# Redesigning a minibinder for a DUF1850 protein

The target is the DUF1850 domain-containing protein from Paracoccus sp. JM45.

Target sequence: MMLCVASGAFLLSLATAEFTLDWQHSVEHTLWWERWRITDAGLAPVAARITASGAGMEPPPDAVLRDGVWEFTPTVPPQRDIWLGASGASMGGWQLCAGGQCHDLPEGDGPLHLWSAPDCTRP

Starting binder: SEFVERMIRRYGEAALNPPLYGLDEYSREEAERNLREVLEVVVERLRKAGDEEGVRAARERYEGNREAIRAHFR

Backbone model:
Amino acid sequence: MMLCVASGAFLLSLATAEFTLDWQHSVEHTLWWERWRITDAGLAPVAARITASGAGMEPPPDAVLRDGVWEFTPTVPPQRDIWLGASGASMGGWQLCAGGQCHDLPEGDGPLHLWSAPDCTRP
Amino acid sequence: SEFVERMIRRYGEAALNPPLYGLDEYSREEAERNLREVLEVVVERLRKAGDEEGVRAARERYEGNREAIRAHFR
């Protein structure tokens, strides 16, 4: 199974069982990080971390605070796909890491679509 | 709404740019309305803080996620 990432003409195919999504916001200095697993049932989130210190952040009841980071396990079922907004804003962007390699995902070419398949060029 | 308040309290400004999943629980109109309501709260907070660049960035993220919602429901 491959992890597939597409936006416009962009296509990234990775032979991996896990990946992370990472987003940093420079205005509020909020870090958003999730680890995902590719399963036979789809894409499953398996861990999430949110760095926040100010009012207006309320982690889930089961979150654990460690070194200024809230850690918790998302409780959503496996997803057939994920969509990421990628408007081209200069304030932040999505980084995807798998197998020790990280990819800065494109911005401004429409939304990013993530899914899993045996072959990302379609069935 | 309670959804919008929960998103803002949990994620702050990042509420405009989460990975989009679980959208099958909503109609397209509901998902777009929820996103716009989050934008309104985020923009209000940024304007009160005097952060005009943040307001511009928030509007751009809103448009990107609105396109993603539309792609999901296509």

Every structure and binding outcome here is computed, and none has been checked by experiment.

## R9Y/L46K

The first mutant carries R9Y/L46K, and predicted binding is impaired. The binder's Arg9, in helix 1, forms backbone hydrogen bonds with target Met57 and Glu58, plus a salt bridge to Glu58. Tyrosine cannot supply that charge, while Lys46 puts a charge in place of a leucine that may support the fold. Either could explain why the mutant has no reliable placement.

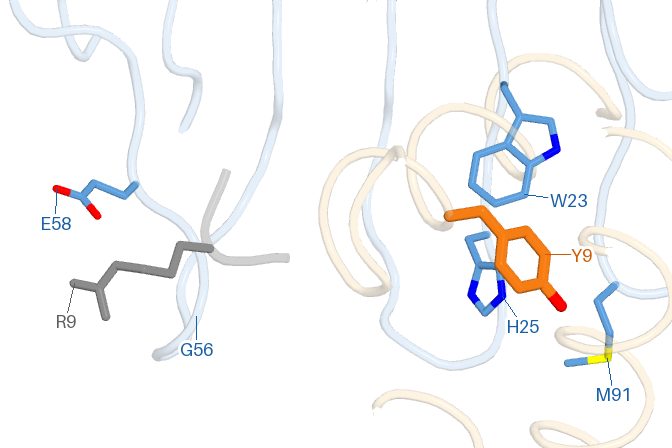
R9Y overlaid on the parent pose, with the old side chain gray, the new one orange, and target Trp23, His25, Glu58 and Met91 blue. The close-ups each come from a single predicted structure, whose polar contacts are dashed; the text goes by what most predictions agree on, which may be fewer bonds.

## L20S/H72Y

As far as predicted binding goes, L20S/H72Y is detrimental. The binder's loop residue Leu20 and helix 3 residue His72 both rest against target Trp83, and Leu20 also pairs with its backbone. Serine could keep that pairing but offers little nonpolar surface, which may be why docking becomes uncertain.

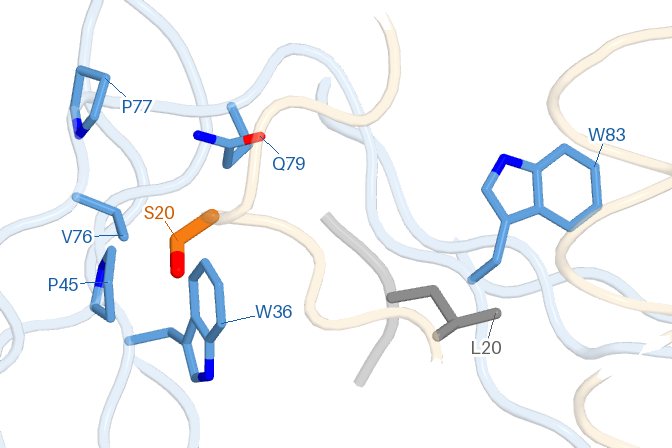
L20S overlaid on the parent pose, with target Trp36, Gln79 and Trp83.

## L46S/A71L

In the model, L46S/A71L renders the binder less sticky toward the target. Its Ala71 lies against target Trp83, where leucine may be too bulky. Binder Leu46 has no lasting target contact, but serine there could loosen helix 2. No convincing complex emerges to separate these possibilities.

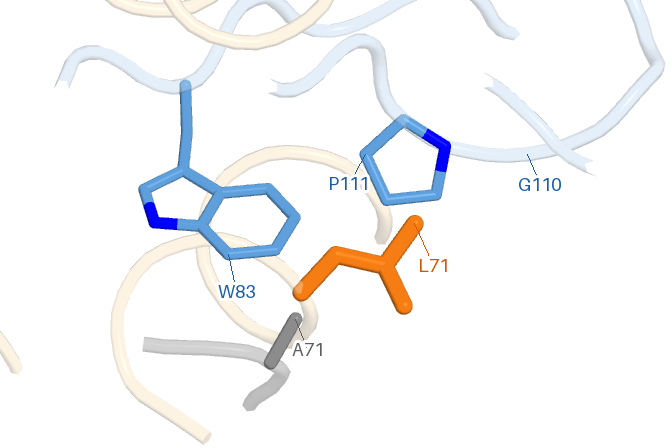
A71L overlaid on the parent pose, with target Trp83 and Pro111.

## E13A/A68V

The E13A/A68V mutant may well bind less tightly than the parent sequence, according to the prediction. The binder's Glu13 has no regular target partner, whereas its Ala68 sits against target Pro111. Branched valine is wider and less comfortable in a helix, a possible reason the binding mode is left unresolved.

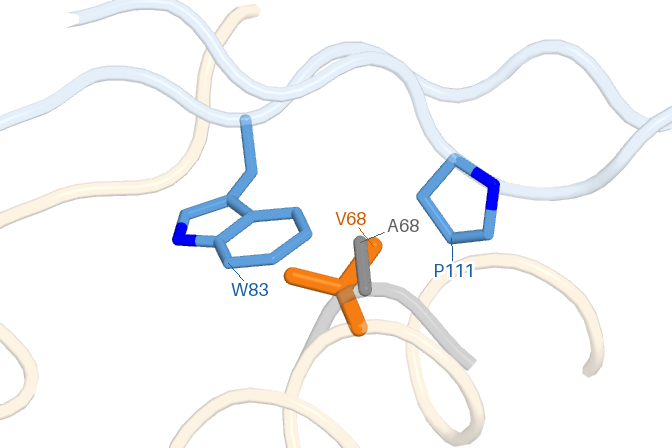
A68V with target Trp83 and Pro111.

## E13Q/L20K/A71H

Changing the binder by E13Q/L20K/A71H weakens modelled binding. Its Leu20 and Ala71 present nonpolar surfaces to target Trp83. Charged lysine and polar histidine may suit that ring less well, though the mutant's position is too uncertain to tell.

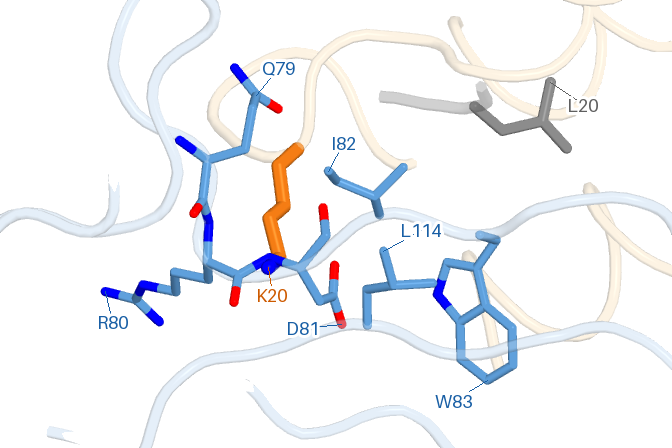
L20K overlaid on the parent pose, with target Arg80, Asp81 and Trp83.

## R9Q/N17I/A68Y

For computed binding, R9Q/N17I/A68Y is harmful. The binder gives up the charge that pairs with target Glu58, replaces an asparagine lying against target Trp23 and Trp94, and adds a large ring where alanine met target Pro111. Without a trustworthy pose, the blame cannot be divided.

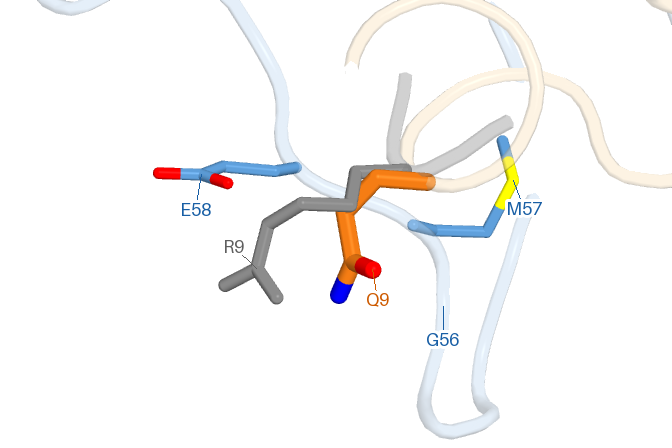
R9Q overlaid on the parent pose, with target Gly56, Met57 and Glu58.

## R61Y/A71L/H72Y

R61Y/A71L/H72Y leaves the binder with a weaker predicted grip. All three replacements fall in helix 3, where Arg61 leans on target Trp23, and Ala71 and His72 meet target Trp83. The mutant is not docked with confidence, suggesting that extra hydrophobic surface is no substitute for shape.

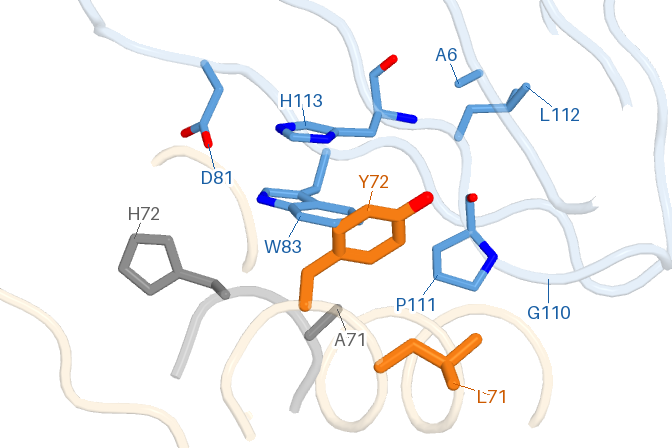
H72Y and A71L overlaid on the parent pose, with target Asp81, Trp83 and Pro111.

## Y11L/A57M

The Y11L/A57M mutant is expected to bind less tightly than the parent sequence. The binder's Tyr11 nestles against target Trp32 and Ile50, and its Ala57 touches target Met91. Losing tyrosine's broad ring could account for the uncertain placement, although methionine's effect cannot be separated out.

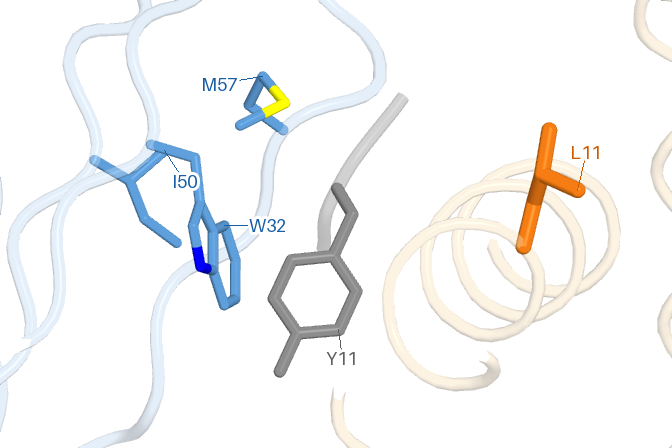
Y11L overlaid on the parent pose, with target Trp32, Ile50 and Met57.

## P19M/G64K

The binder receives P19M/G64K, and a drop in predicted binding follows. Its Pro19 fits among target Trp32, Leu84 and Trp94, while its Gly64 skims the target's Gly85–Ser87 loop and Pro111. Methionine may relax a loop that proline holds rigid, and lysine may lack room. No dependable pose remains.

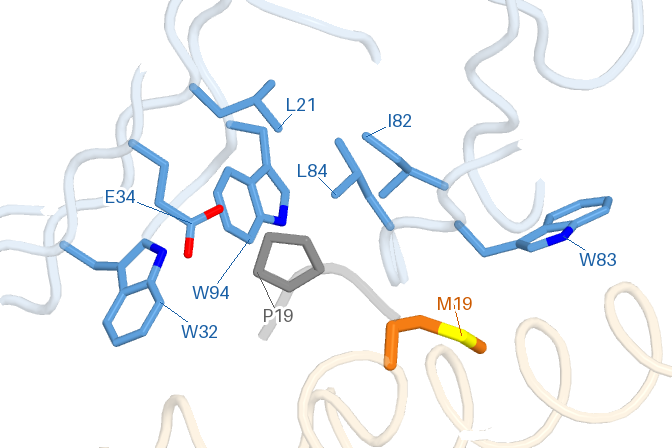
P19M overlaid on the parent pose, with target Trp32, Leu84 and Trp94.

## A57Y/R74Q

Where modelled binding is concerned, A57Y/R74Q is beneficial. Binder Ala57 reaches only target Met91. Tyr57 keeps that contact, extends to target Trp23 and His25, and hydrogen-bonds to Trp23, as a large ring with a polar tip can. Position 74 has no persistent target contact before or after, so tyrosine is the likelier contributor. Although binder Arg9 loses its salt bridge, both replacements enter the parent sequence.

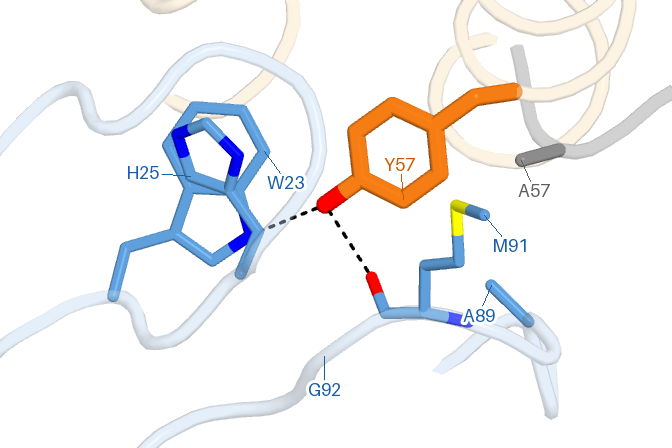
A57Y with target Trp23, His25 and Met91.

## G54E/E67I

G54E/E67I makes the binder far less sticky in the prediction. Its Glu67 lies against target Pro111, while its Gly54 has no stable target partner. Moving a charge and adding branched isoleucine might disturb helix 3, but no reliable pose results, and the contacts do not explain so large a loss.

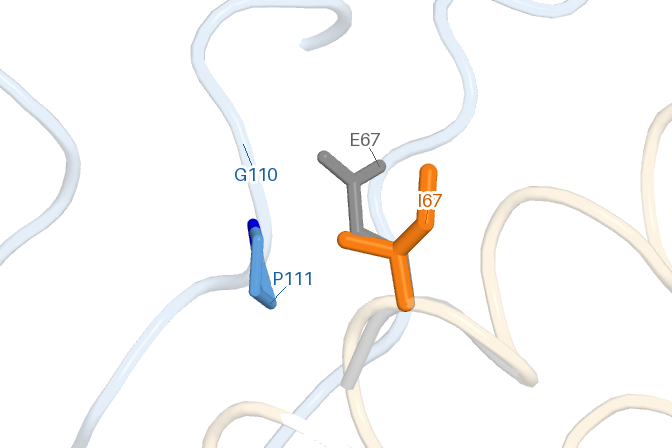
E67I overlaid on the parent pose, with target Gly110 and Pro111.

## R10N/Y11F

By computation, R10N/Y11F may well hold the target less tightly than the parent sequence does. Binder Arg10 rests on target Pro60, whereas the shorter Asn10 only grazes target Ile50. Phe11 fails to maintain tyrosine's contacts with target Trp32 and Ile50. The hydroxyl may matter, or the neighboring replacement may shift helix 1.

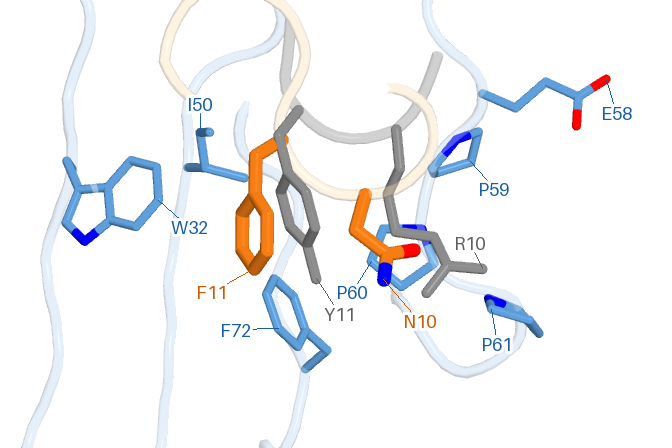
R10N and Y11F, with the parent overlaid on the mutant pose, beside target Trp32, Ile50 and Pro60.

## E13R/N17L

The binder is changed by E13R/N17L, and predicted binding is enhanced. Its Asn17 contacts target Trp23 and Trp94; Leu17 contacts Trp23 and Trp32, plausibly giving these rings a better nonpolar partner. Position 13 merely trades a glancing contact with target Glu28 for others with Gly54 and Ala55. Elsewhere, binder Glu60 gains target Gly88 and binder Pro19 loses target Trp32. Both replacements carry forward.

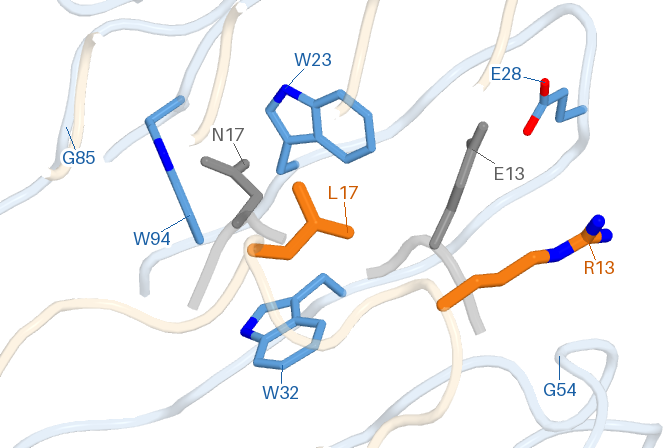
N17L and E13R with target Trp23, Glu28, Trp32, Gly54 and Trp94.

## P19S/Y57H

For expected binding, P19S/Y57H is severely detrimental. Binder Pro19 now sits among target Glu34, Ile82, Leu84 and Trp94, and binder Tyr57 covers target Trp23 and Met91. Both replacements are smaller and more polar, so the loss of a credible pose may reflect thinner packing at both sites.

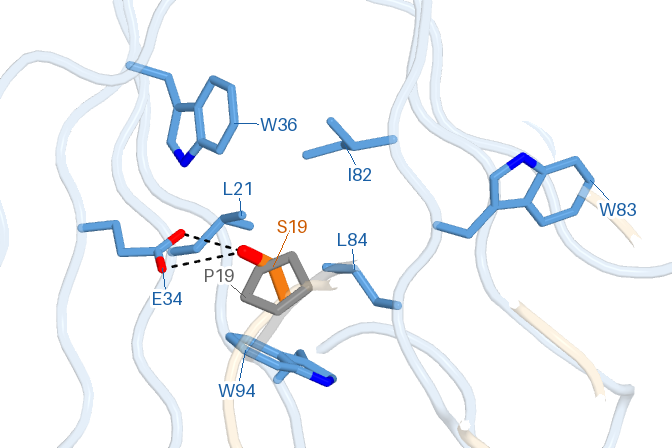
P19S with target Glu34, Ile82, Leu84 and Trp94.

## R13E/P18Q/R45I

As modelled, R13E/P18Q/R45I renders the binder stickier. The restored Glu13 only brushes target Ser53, Gln18 touches target Trp32 as proline did, and position 45 still has no steady role at the interface, so direct contacts explain little.

The binder may instead settle differently: its Pro19 regains target Trp32, its Tyr57 reaches target Glu28, its Glu60 moves from target Gly88 to Ala89, and its Glu67 leaves target Pro111. This mutant becomes the parent sequence.

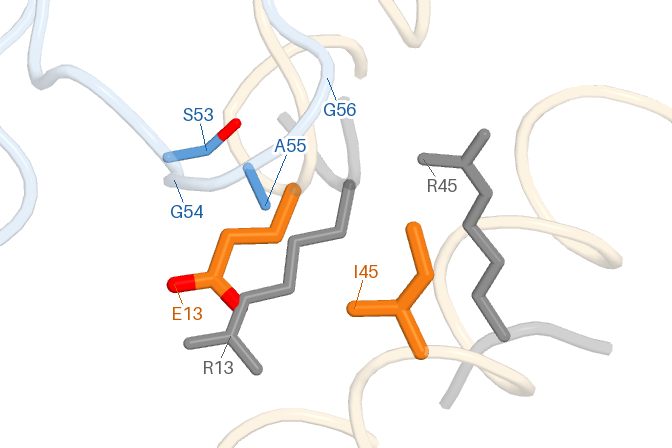
R13E and R45I with target Ser53, Gly54 and Ala55.

## R56M/A68N

The R56M/A68N mutant is predicted to bind far less tightly than the parent sequence. Binder Arg56 has no consistent target contact, but Ala68 tucks against target Trp83 and Pro111. A larger, polar asparagine probably fits that nonpolar spot badly, and the docking becomes unreliable.

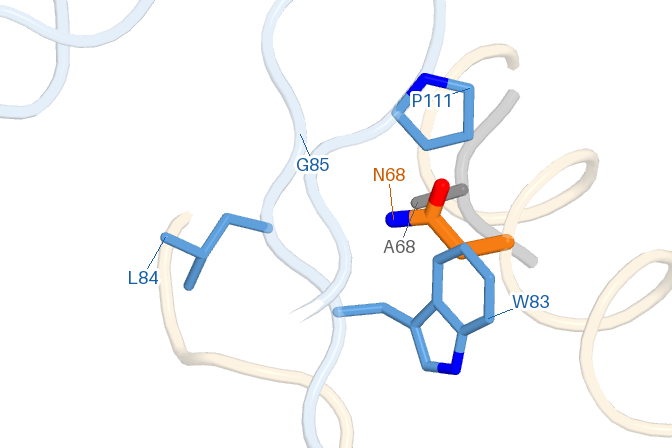
A68N with target Trp83 and Pro111.

## Y11H/L17Q/G64K

With Y11H/L17Q/G64K, computed binding is greatly impaired. Binder Tyr11 lies on target Trp32 and Ile50, and binder Leu17 on target Trp23, Thr30 and Trp32. Both become more polar, while lysine again replaces the glycine beside the target's Gly85–Ser87 loop. Any of these could leave the complex unresolved.

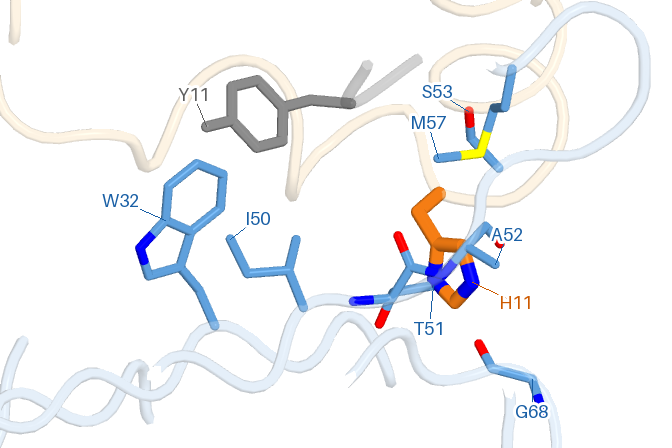
Y11H overlaid on the parent pose, with target Trp32, Ile50 and Met57.

## L23N/A68E

As far as predicted affinity goes, L23N/A68E is very damaging. Binder Leu23 only just reaches target Trp83, while Ala68 fits against Trp83 and Pro111. Burying glutamate's charge there would probably be costly, though no firm pose is available to confirm it.

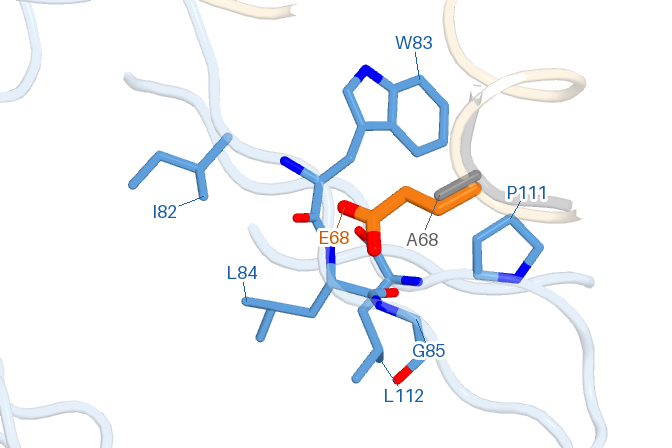
A68E overlaid on the parent pose, with target Trp83, Leu84 and Pro111.

## L17Y/L20Y

In the model, L17Y/L20Y makes the binder much less sticky. Its Leu17 meets target Trp23, Thr30 and Trp32, and its Leu20 holds target Trp83 through packing and backbone pairing. Bulkier, rigid tyrosines may push the loop out of register, which would fit the mutant's uncertain placement.

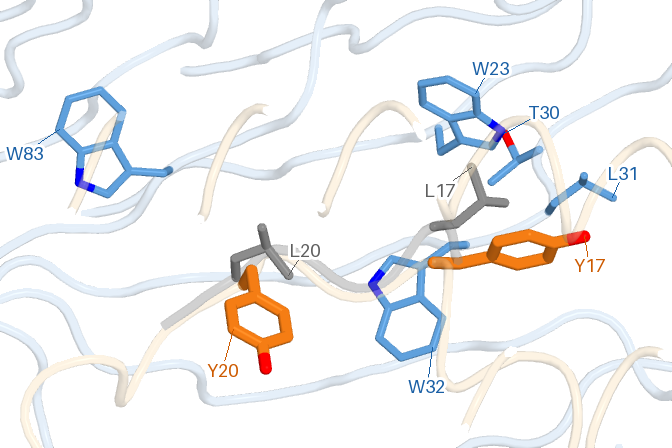
L17Y and L20Y with target Trp23, Thr30, Trp32 and Trp83.

## N17L/P18Q/R45I/A57Y/R74Q

The best design overall carries N17L/P18Q/R45I/A57Y/R74Q. Its predicted binding is far better than the starting binder's, and its interface is modelled with confidence.

Final sequence: SEFVERMIRRYGEAALLQPLYGLDEYSREEAERNLREVLEVVVEILRKAGDEEGVRYARERYEGNREAIRAHFQ

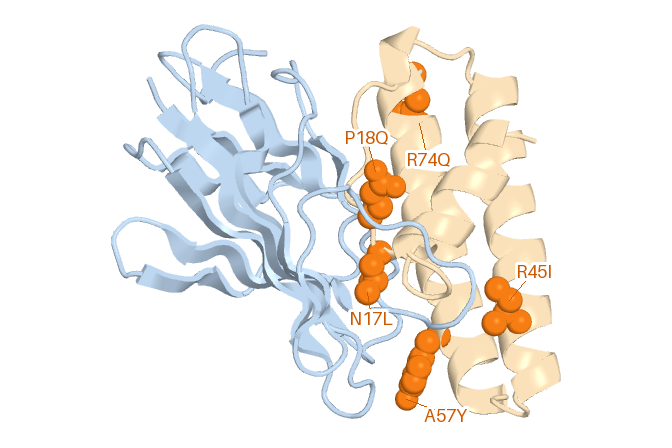
The final complex, with the target pale blue, the binder pale orange and the side chains that differ from the start as orange spheres.

## What this target wants from a binder

Every mutant combines replacements, so preferences at single positions are inferences.

The predictions favor a binder loop that fits closely among the target's tryptophans. That means leucine at 17 against Trp23 and Trp32, rigid proline at 19 against Trp32, Leu84 and Trp94, and leucine at 20 paired with Trp83. Hydrophobicity alone seems insufficient, since mutants containing Ile17, Met19 or Tyr20 all lose ground. Farther along, binder Tyr21 covers target Trp36 and Val76, Gly22 hydrogen-bonds to target Gln79, and Asp24 forms a salt bridge with target Arg80.

On the binder's helices, the predictions favor positively charged Arg9 opposite target Glu58, Tyr11 against target Trp32 and Ile50, Tyr57 by target His25 and Met91, and Arg61 along target Trp23. Toward the end of helix 3, they favor small residues at 64, 68 and 71, with His72 hydrogen-bonding to target Trp83.

They argue against polar replacements at 17, 19 and 20, against giving up either helical tyrosine, and against added bulk or charge where the binder's alanines meet target Trp83 and Pro111.